Side-chain edits in a minibinder against flavin reductase

The target was flavin reductase from Rhodobacterales.

Target sequence: MTEPSPKEFRDAMRAFVGNCSVITTGEGEAATGLIVTSAISLSAEPPLLLACINRSSSSWPVLKESGKFGWSSLGAAHQPVAERFSGFGGVKGPARYDGAEWETAVTGARLLTGAPTAFDCTVEEMIDRATHSILIGRVQAIRITEGAGALIYWNGAYRSLT

Starting binder: SLDNVQEYLEGLSLEEAAELVKAMKEEYDESLDDSTPEGRDLKKMIEELEEMLKNGEKPSADDLQALIDYIDSILYMAYGVSWFGEYLAQ

This is the structural model for those sequences.
Amino acid sequence: MTEPSPKEFRDAMRAFVGNCSVITTGEGEAATGLIVTSAISLSAEPPLLLACINRSSSSWPVLKESGKFGWSSLGAAHQPVAERFSGFGGVKGPARYDGAEWETAVTGARLLTGAPTAFDCTVEEMIDRATHSILIGRVQAIRITEGAGALIYWNGAYRSLT
Amino acid sequence: SLDNVQEYLEGLSLEEAAELVKAMKEEYDESLDDSTPEGRDLKKMIEELEEMLKNGEKPSADDLQALIDYIDSILYMAYGVSWFGEYLAQ
Repeated sequence: MTEPSPKEFRDAMRAFVGNCSVITTGEGEAATGLIVTSAISLSAEPPLLLACINRSSSSWPVLKESGKFGWSSLGAAHQPVAERFSGFGGVKGPARYDGAEWETAVTGARLLTGAPTAFDCTVEEMIDRATHSILIGRVQAIRITEGAGALIYWNGAYRSLT
Repeated sequence: SLDNVQEYLEGLSLEEAAELVKAMKEEYDESLDDSTPEGRDLKKMIEELEEMLKNGEKPSADDLQALIDYIDSILYMAYGVSWFGEYLAQ
């Protein structure tokens, strides 16, 4: 019995709506982050979040060492943020933060100002599975911006919802 | 291994770096084109590394890492797949 190929899996997932979020971590010269579509709630009490982090990402070792992170969902106007955190133009590390405004709350991890929702988290656990780690974060603070819409990834492209 | 990607990239020979960039180009040709801004941007970055290699210069680990981040974001971000993870597994 053979499992589906990566291409078969990817093709199937194109029909799945991905919520676009950025995971931010690190300080100073080590500041970095990545775009994800796997970020979801895990529990409200205690307040836990989950995301899948590609272990090949330059952000993965920084996240593992930092023990803290921001999770900012992206609104309808935030495709440029998604692009910078995906690496568009070869943008690395701290430069990924340029062109947007950021704030901190409890842990010092940066949260996107104007994000529909943003969560300041401590890392509770990272569980390696194949090419990704399951990141479990404990929420320390929340920021909300009304009327920001949403950015999704569907059928291989960004789509805005207002 | 995926635990030591930066060390892996720093340790590549010129020939091994050329093989990695060739694999990046092959994935680009299979999955993207230059009809979008992202496709044009990635193509330019790959071509810059190809030119360095043609001149006998090894790309930096940081430049290779940046392309790995970008390829994995563009092609597989939404799907839980890692192109580079699959490359290493072979």

Nothing was measured in a laboratory; every structure and every effect was a computational prediction.

1. D3F replaced a binder loop aspartate that formed a salt bridge with target R55 and lay near the like-charged target D128. Taken on its own, the edit appeared neutral for predicted binding. F3 found no lasting contact, and binder L2 lost its packing, suggesting that this loop contributed little. The starting design remained the baseline, the best design so far.

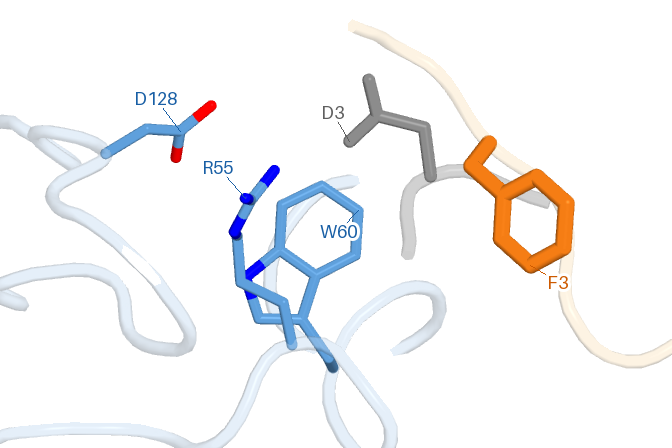
D3F, with the old side chain gray, the new one orange, and target R55, W60 and D128 blue. Only one of the repeated predictions is pictured each time, with dashes for its possible hydrogen bonds; only those that persist from model to model count as bonds in the text.

2. M77W, Y79D and F84S were combined. In binder helix 4, M77 had rested against target I35, T37, Y153 and Y158, and Y79 against target R10, M13 and R14; F84, in helix 5, had touched target S56. The model suggested lower affinity than before. W77 kept the packing but lost a backbone hydrogen bond to target T37, D79 only grazed the target, and S84 hydrogen-bonded to target S56. Losing two aromatic rings may have mattered, but no edit was isolated.

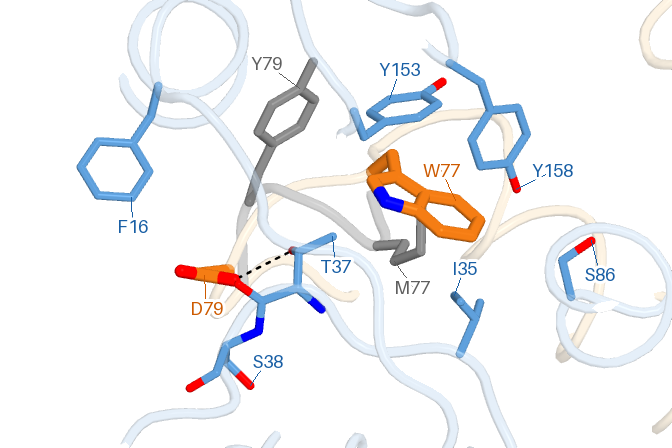
M77W and Y79D, with target F16, I35, T37, Y153 and Y158.

3. Q65H, Y70T and Y79W all lay in helix 4. Q65 had contacted target S56 and S58, Y70 target G87 and F88, and Y79 target R10, M13 and R14. Their joint effect was to reduce predicted binding. H65 and T70 added hydrogen bonds to the target backbone, but T70 no longer reached target F88, nor W79 target M13. The new bonds apparently did not repay the lost packing.

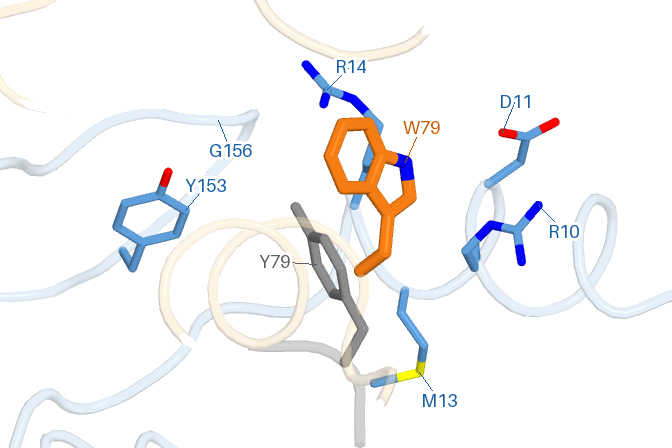
Y79W, with target R10, M13, R14 and Y153.

4. P37F replaced a helix 3 proline that leaned on target F88. In the prediction, this variant performed on par with the baseline and was not kept. F37 touched the same residue and nothing more, so the larger ring seemed to add little.

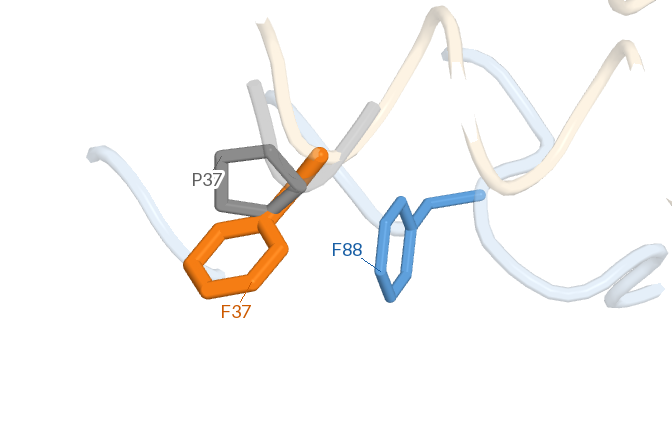
P37F, with target F88.

5. D69A removed a helix 4 carboxylate that hydrogen-bonded to the backbone and side chain of target S58 and formed a salt bridge with target R96. The edit was predicted to make a far looser binder. A69 held no steady contact, and binder S82 lost its hydrogen bonds to target N54 and S56. The aspartate probably anchored this polar region in a way that a methyl group could not.

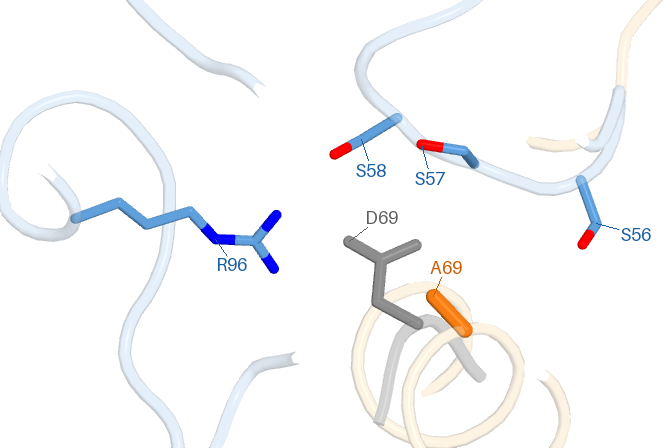
D69A, with target S56, S57, S58 and R96.

6. M45Q changed a helix 3 methionine that lay against target G90. With this edit, binding was expected to improve, and the variant became the baseline. Q45 lightly brushed target G87, G89 and G90, while binder Y70 gained packing on target S86. An amide may have suited the exposed backbone of this glycine-rich loop better than a nonpolar side chain.

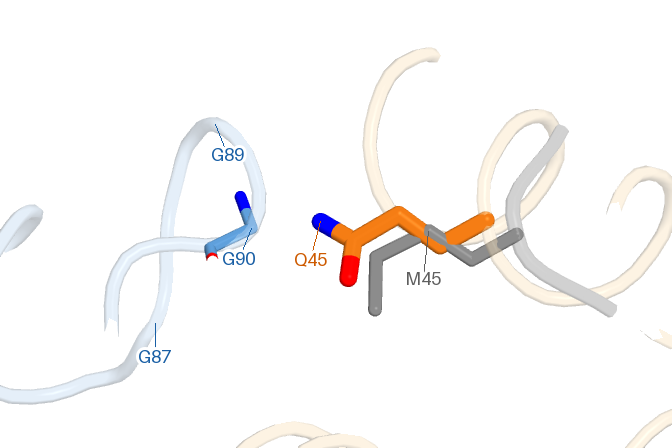
M45Q, with target G87, G89 and G90.

7. S73N and L75E in helix 4 accompanied G85L in helix 5. S73 had packed against target S86, L75 had no stable partner, and G85 had skimmed target T131. Taken together, the edits appeared neutral for predicted binding and were dropped. The binder shifted: N73 hydrogen-bonded to the backbone of target F85 and S86, and L85 met target S56 and T131. Losses elsewhere, including the bond from binder D72 to target S56, perhaps offset these gains.

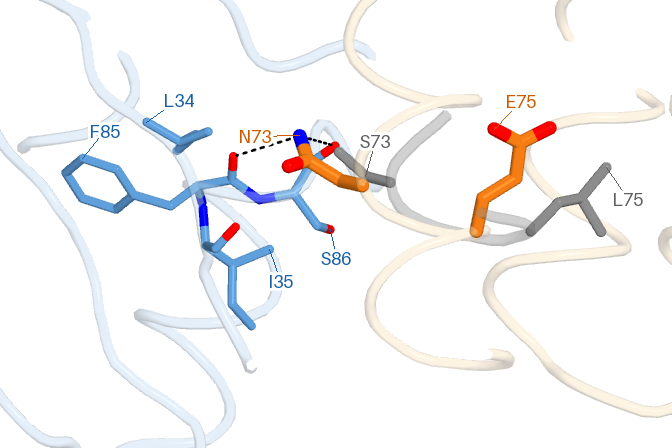
S73N and L75E, with target L34, I35, F85 and S86.

8. L2N replaced a loop leucine that touched target R55, S56 and T131. The model left affinity where it was, and the baseline stood. N2 hydrogen-bonded to the backbone of target R55, while binder D3 lost its salt bridge. Again the binder's N-terminal contacts seemed dispensable.

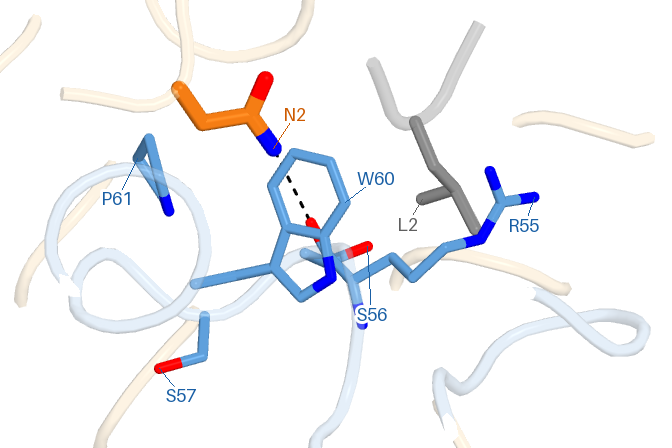
L2N, with the old binder laid onto the new pose, beside target R55, S56 and S57.

9. L2W, E38R and Y70S came together. L2 had touched target R55, S56 and T131; E38, in helix 3, had rested on target F88 near the acidic target E83; and Y70 had covered target S86 through F88. The variant performed worse than the baseline in the prediction. W2 retained only target R55, R38 bonded to the backbone of target S86, and S70 scarcely reached the target. Loss of the Y70 ring was a plausible cause, though not an isolated one.

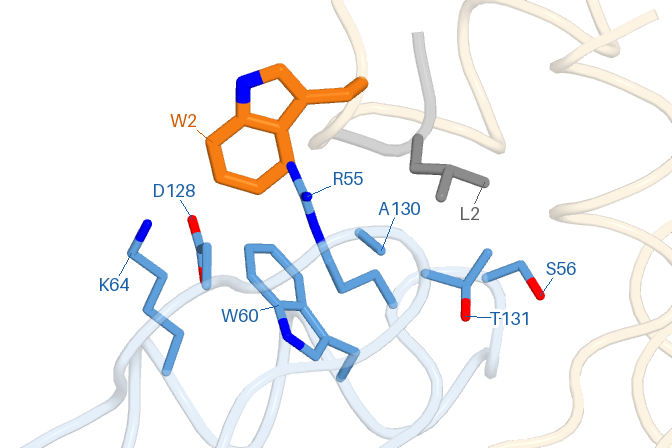
L2W, with target R55, S56, W60 and T131.

10. D69H exchanged the aspartate that engaged target S58 and R96. The computed result was a looser binder. H69 instead contacted target L34, F85 and S86, and binder S82 again lost its hydrogen bonds. These substitute contacts apparently could not replace the carboxylate's network.

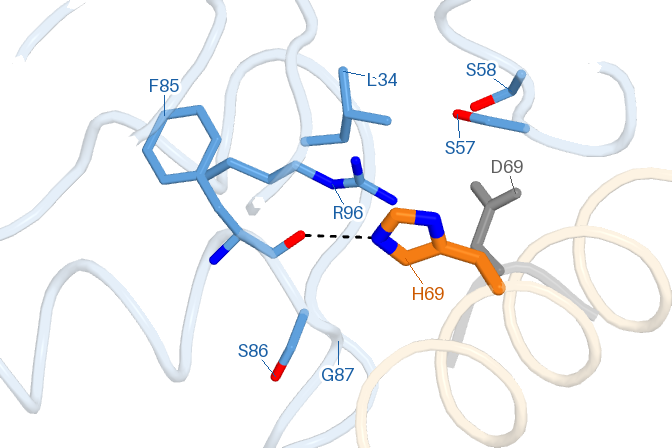
D69H, with target L34, S58, F85, S86 and R96.

11. E38K, Q65R and L75M were combined. E38 had sat on target F88 near target E83, Q65 had contacted target S56 and S58, and L75 had lacked a steady partner. Binding was expected to improve, and all three edits entered the baseline. K38 kept target F88 and hydrogen-bonded to target Y153 and the G156 backbone. R65 added a bond to the backbone of target S57, M75 grazed target R10, and binder E27 gained a salt bridge to that arginine. Relief of charge repulsion and the new bonds at position 38 offered one explanation.

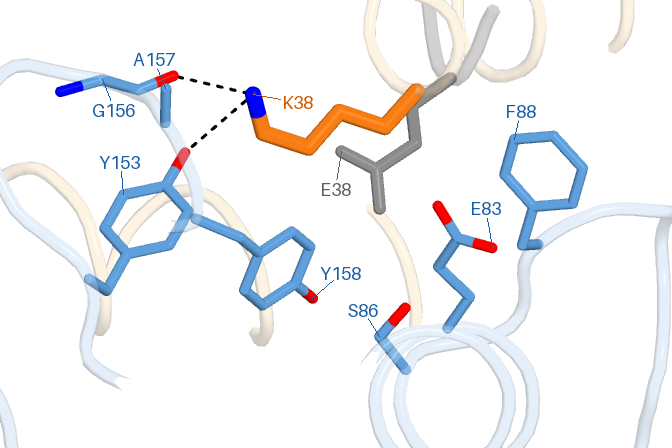
E38K, with target E83, F88, Y153 and G156.

12. E27Y, K38F and D69T removed three charges. E27, in helix 2, had paired with target R10, K38 with target F88, Y153 and G156, and D69 with target S58 and R96. Together the edits appeared to disfavor predicted binding strongly. The binder shifted, leaving Y27 without a stable partner, F38 against target E83 and R84, and T69 just brushing target S86. The result fitted the earlier sensitivity of D69, although all three edits could have contributed.

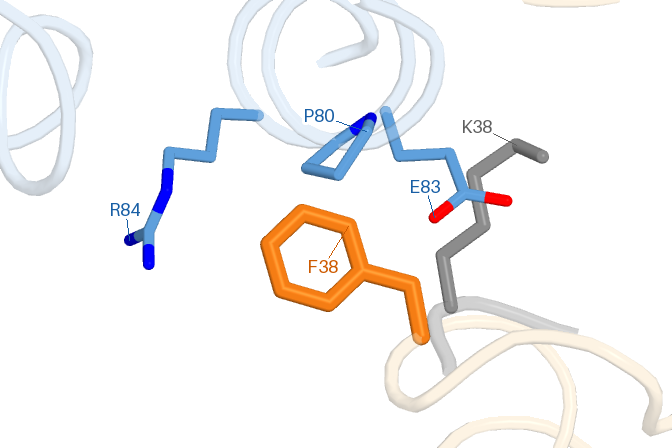
K38F, with the old binder laid onto the new pose, beside target P80, E83 and R84.

13. Y70L replaced the tyrosine spanning target S86, G87 and F88. The model suggested far lower affinity than before. L70 touched only target G87, and binder K38 lost its packing on target Y153. Hydrophobicity alone seemed insufficient; this target loop probably needed the reach and flat face of the ring.

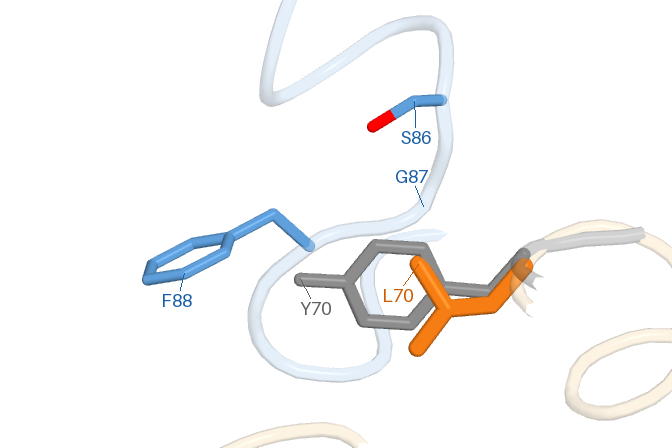
Y70L, with target S86, G87 and F88.

14. P37M, I68L and S82H were made together. P37 had touched target F88, I68 in helix 4 had skimmed target S56, and loop residue S82 had bonded to target N54 and packed against target T131. The effect was a large reduction in predicted binding. M37 kept its contact, L68 had no steady one, and H82 bonded to target N54 and H132. Binder Y76 lost target H132, and binder M77 its packing on target T37. The histidine may have crowded its neighbors, but the contacts did not clearly explain so large a loss.

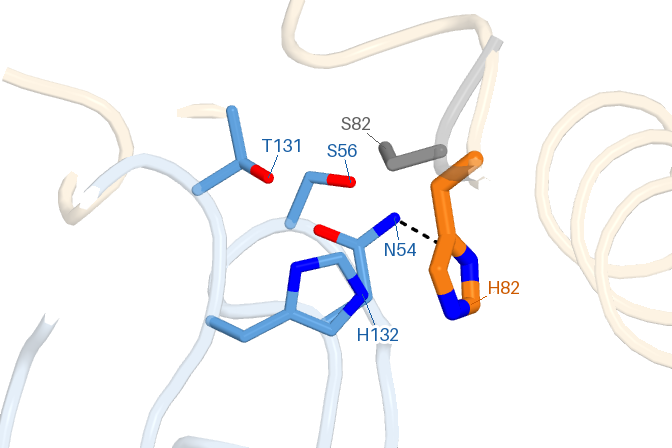
S82H, with target N54, S56, T131 and H132.

15. R65Q restored the starting glutamine where arginine had bonded to the backbone of target S56 and S57 and packed against target S58. This variant performed better than the baseline in the prediction and was kept. Q65 retained all but the bond to target S57, so the contacts did not explain the gain. The result implied that variant 11 owed its improvement to E38K, L75M or both.

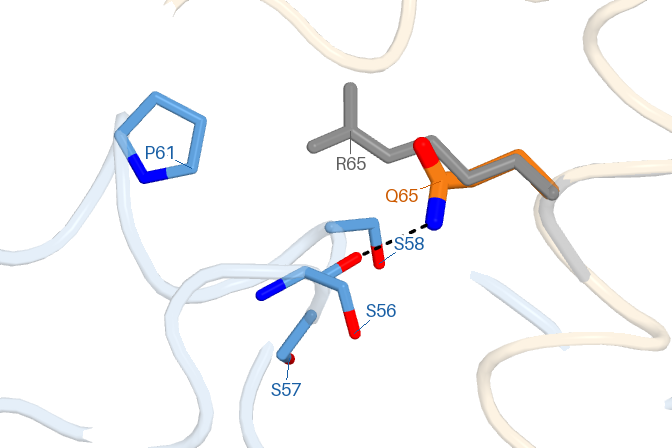
R65Q, with target S56, S57, S58 and P61.

Variant 15, carrying M45Q, E38K and L75M, was the best overall. Its interface was confidently modelled, and it was predicted to bind far better than the starting design.

Final binder: SLDNVQEYLEGLSLEEAAELVKAMKEEYDESLDDSTPKGRDLKKQIEELEEMLKNGEKPSADDLQALIDYIDSIMYMAYGVSWFGEYLAQ

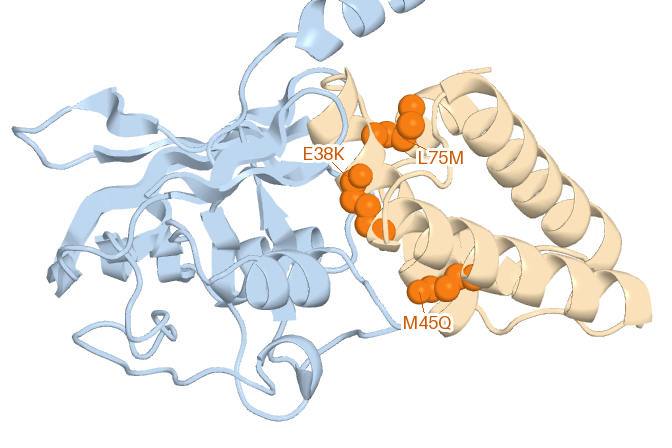
The final complex, with the target pale blue, the binder pale orange, and side chains that differ from the start as orange spheres.

The predictions most clearly favored two residues in binder helix 4: aspartate at 69, engaging target S58 and R96, and tyrosine at 70, lying across target S86 through F88. They also preferred glutamine to methionine at 45, where it bonded to the backbone of target G87 in the final complex, and glutamine to arginine at 65. Combined edits gave weaker support for lysine at 38, methionine at 77, tyrosine at 79 and a small polar residue at 82. Binder positions 2, 3 and 37 tolerated the single edits tried. The changes to avoid were removing the carboxylate at 69 or the ring at 70, even when the replacement offered new hydrogen bonds.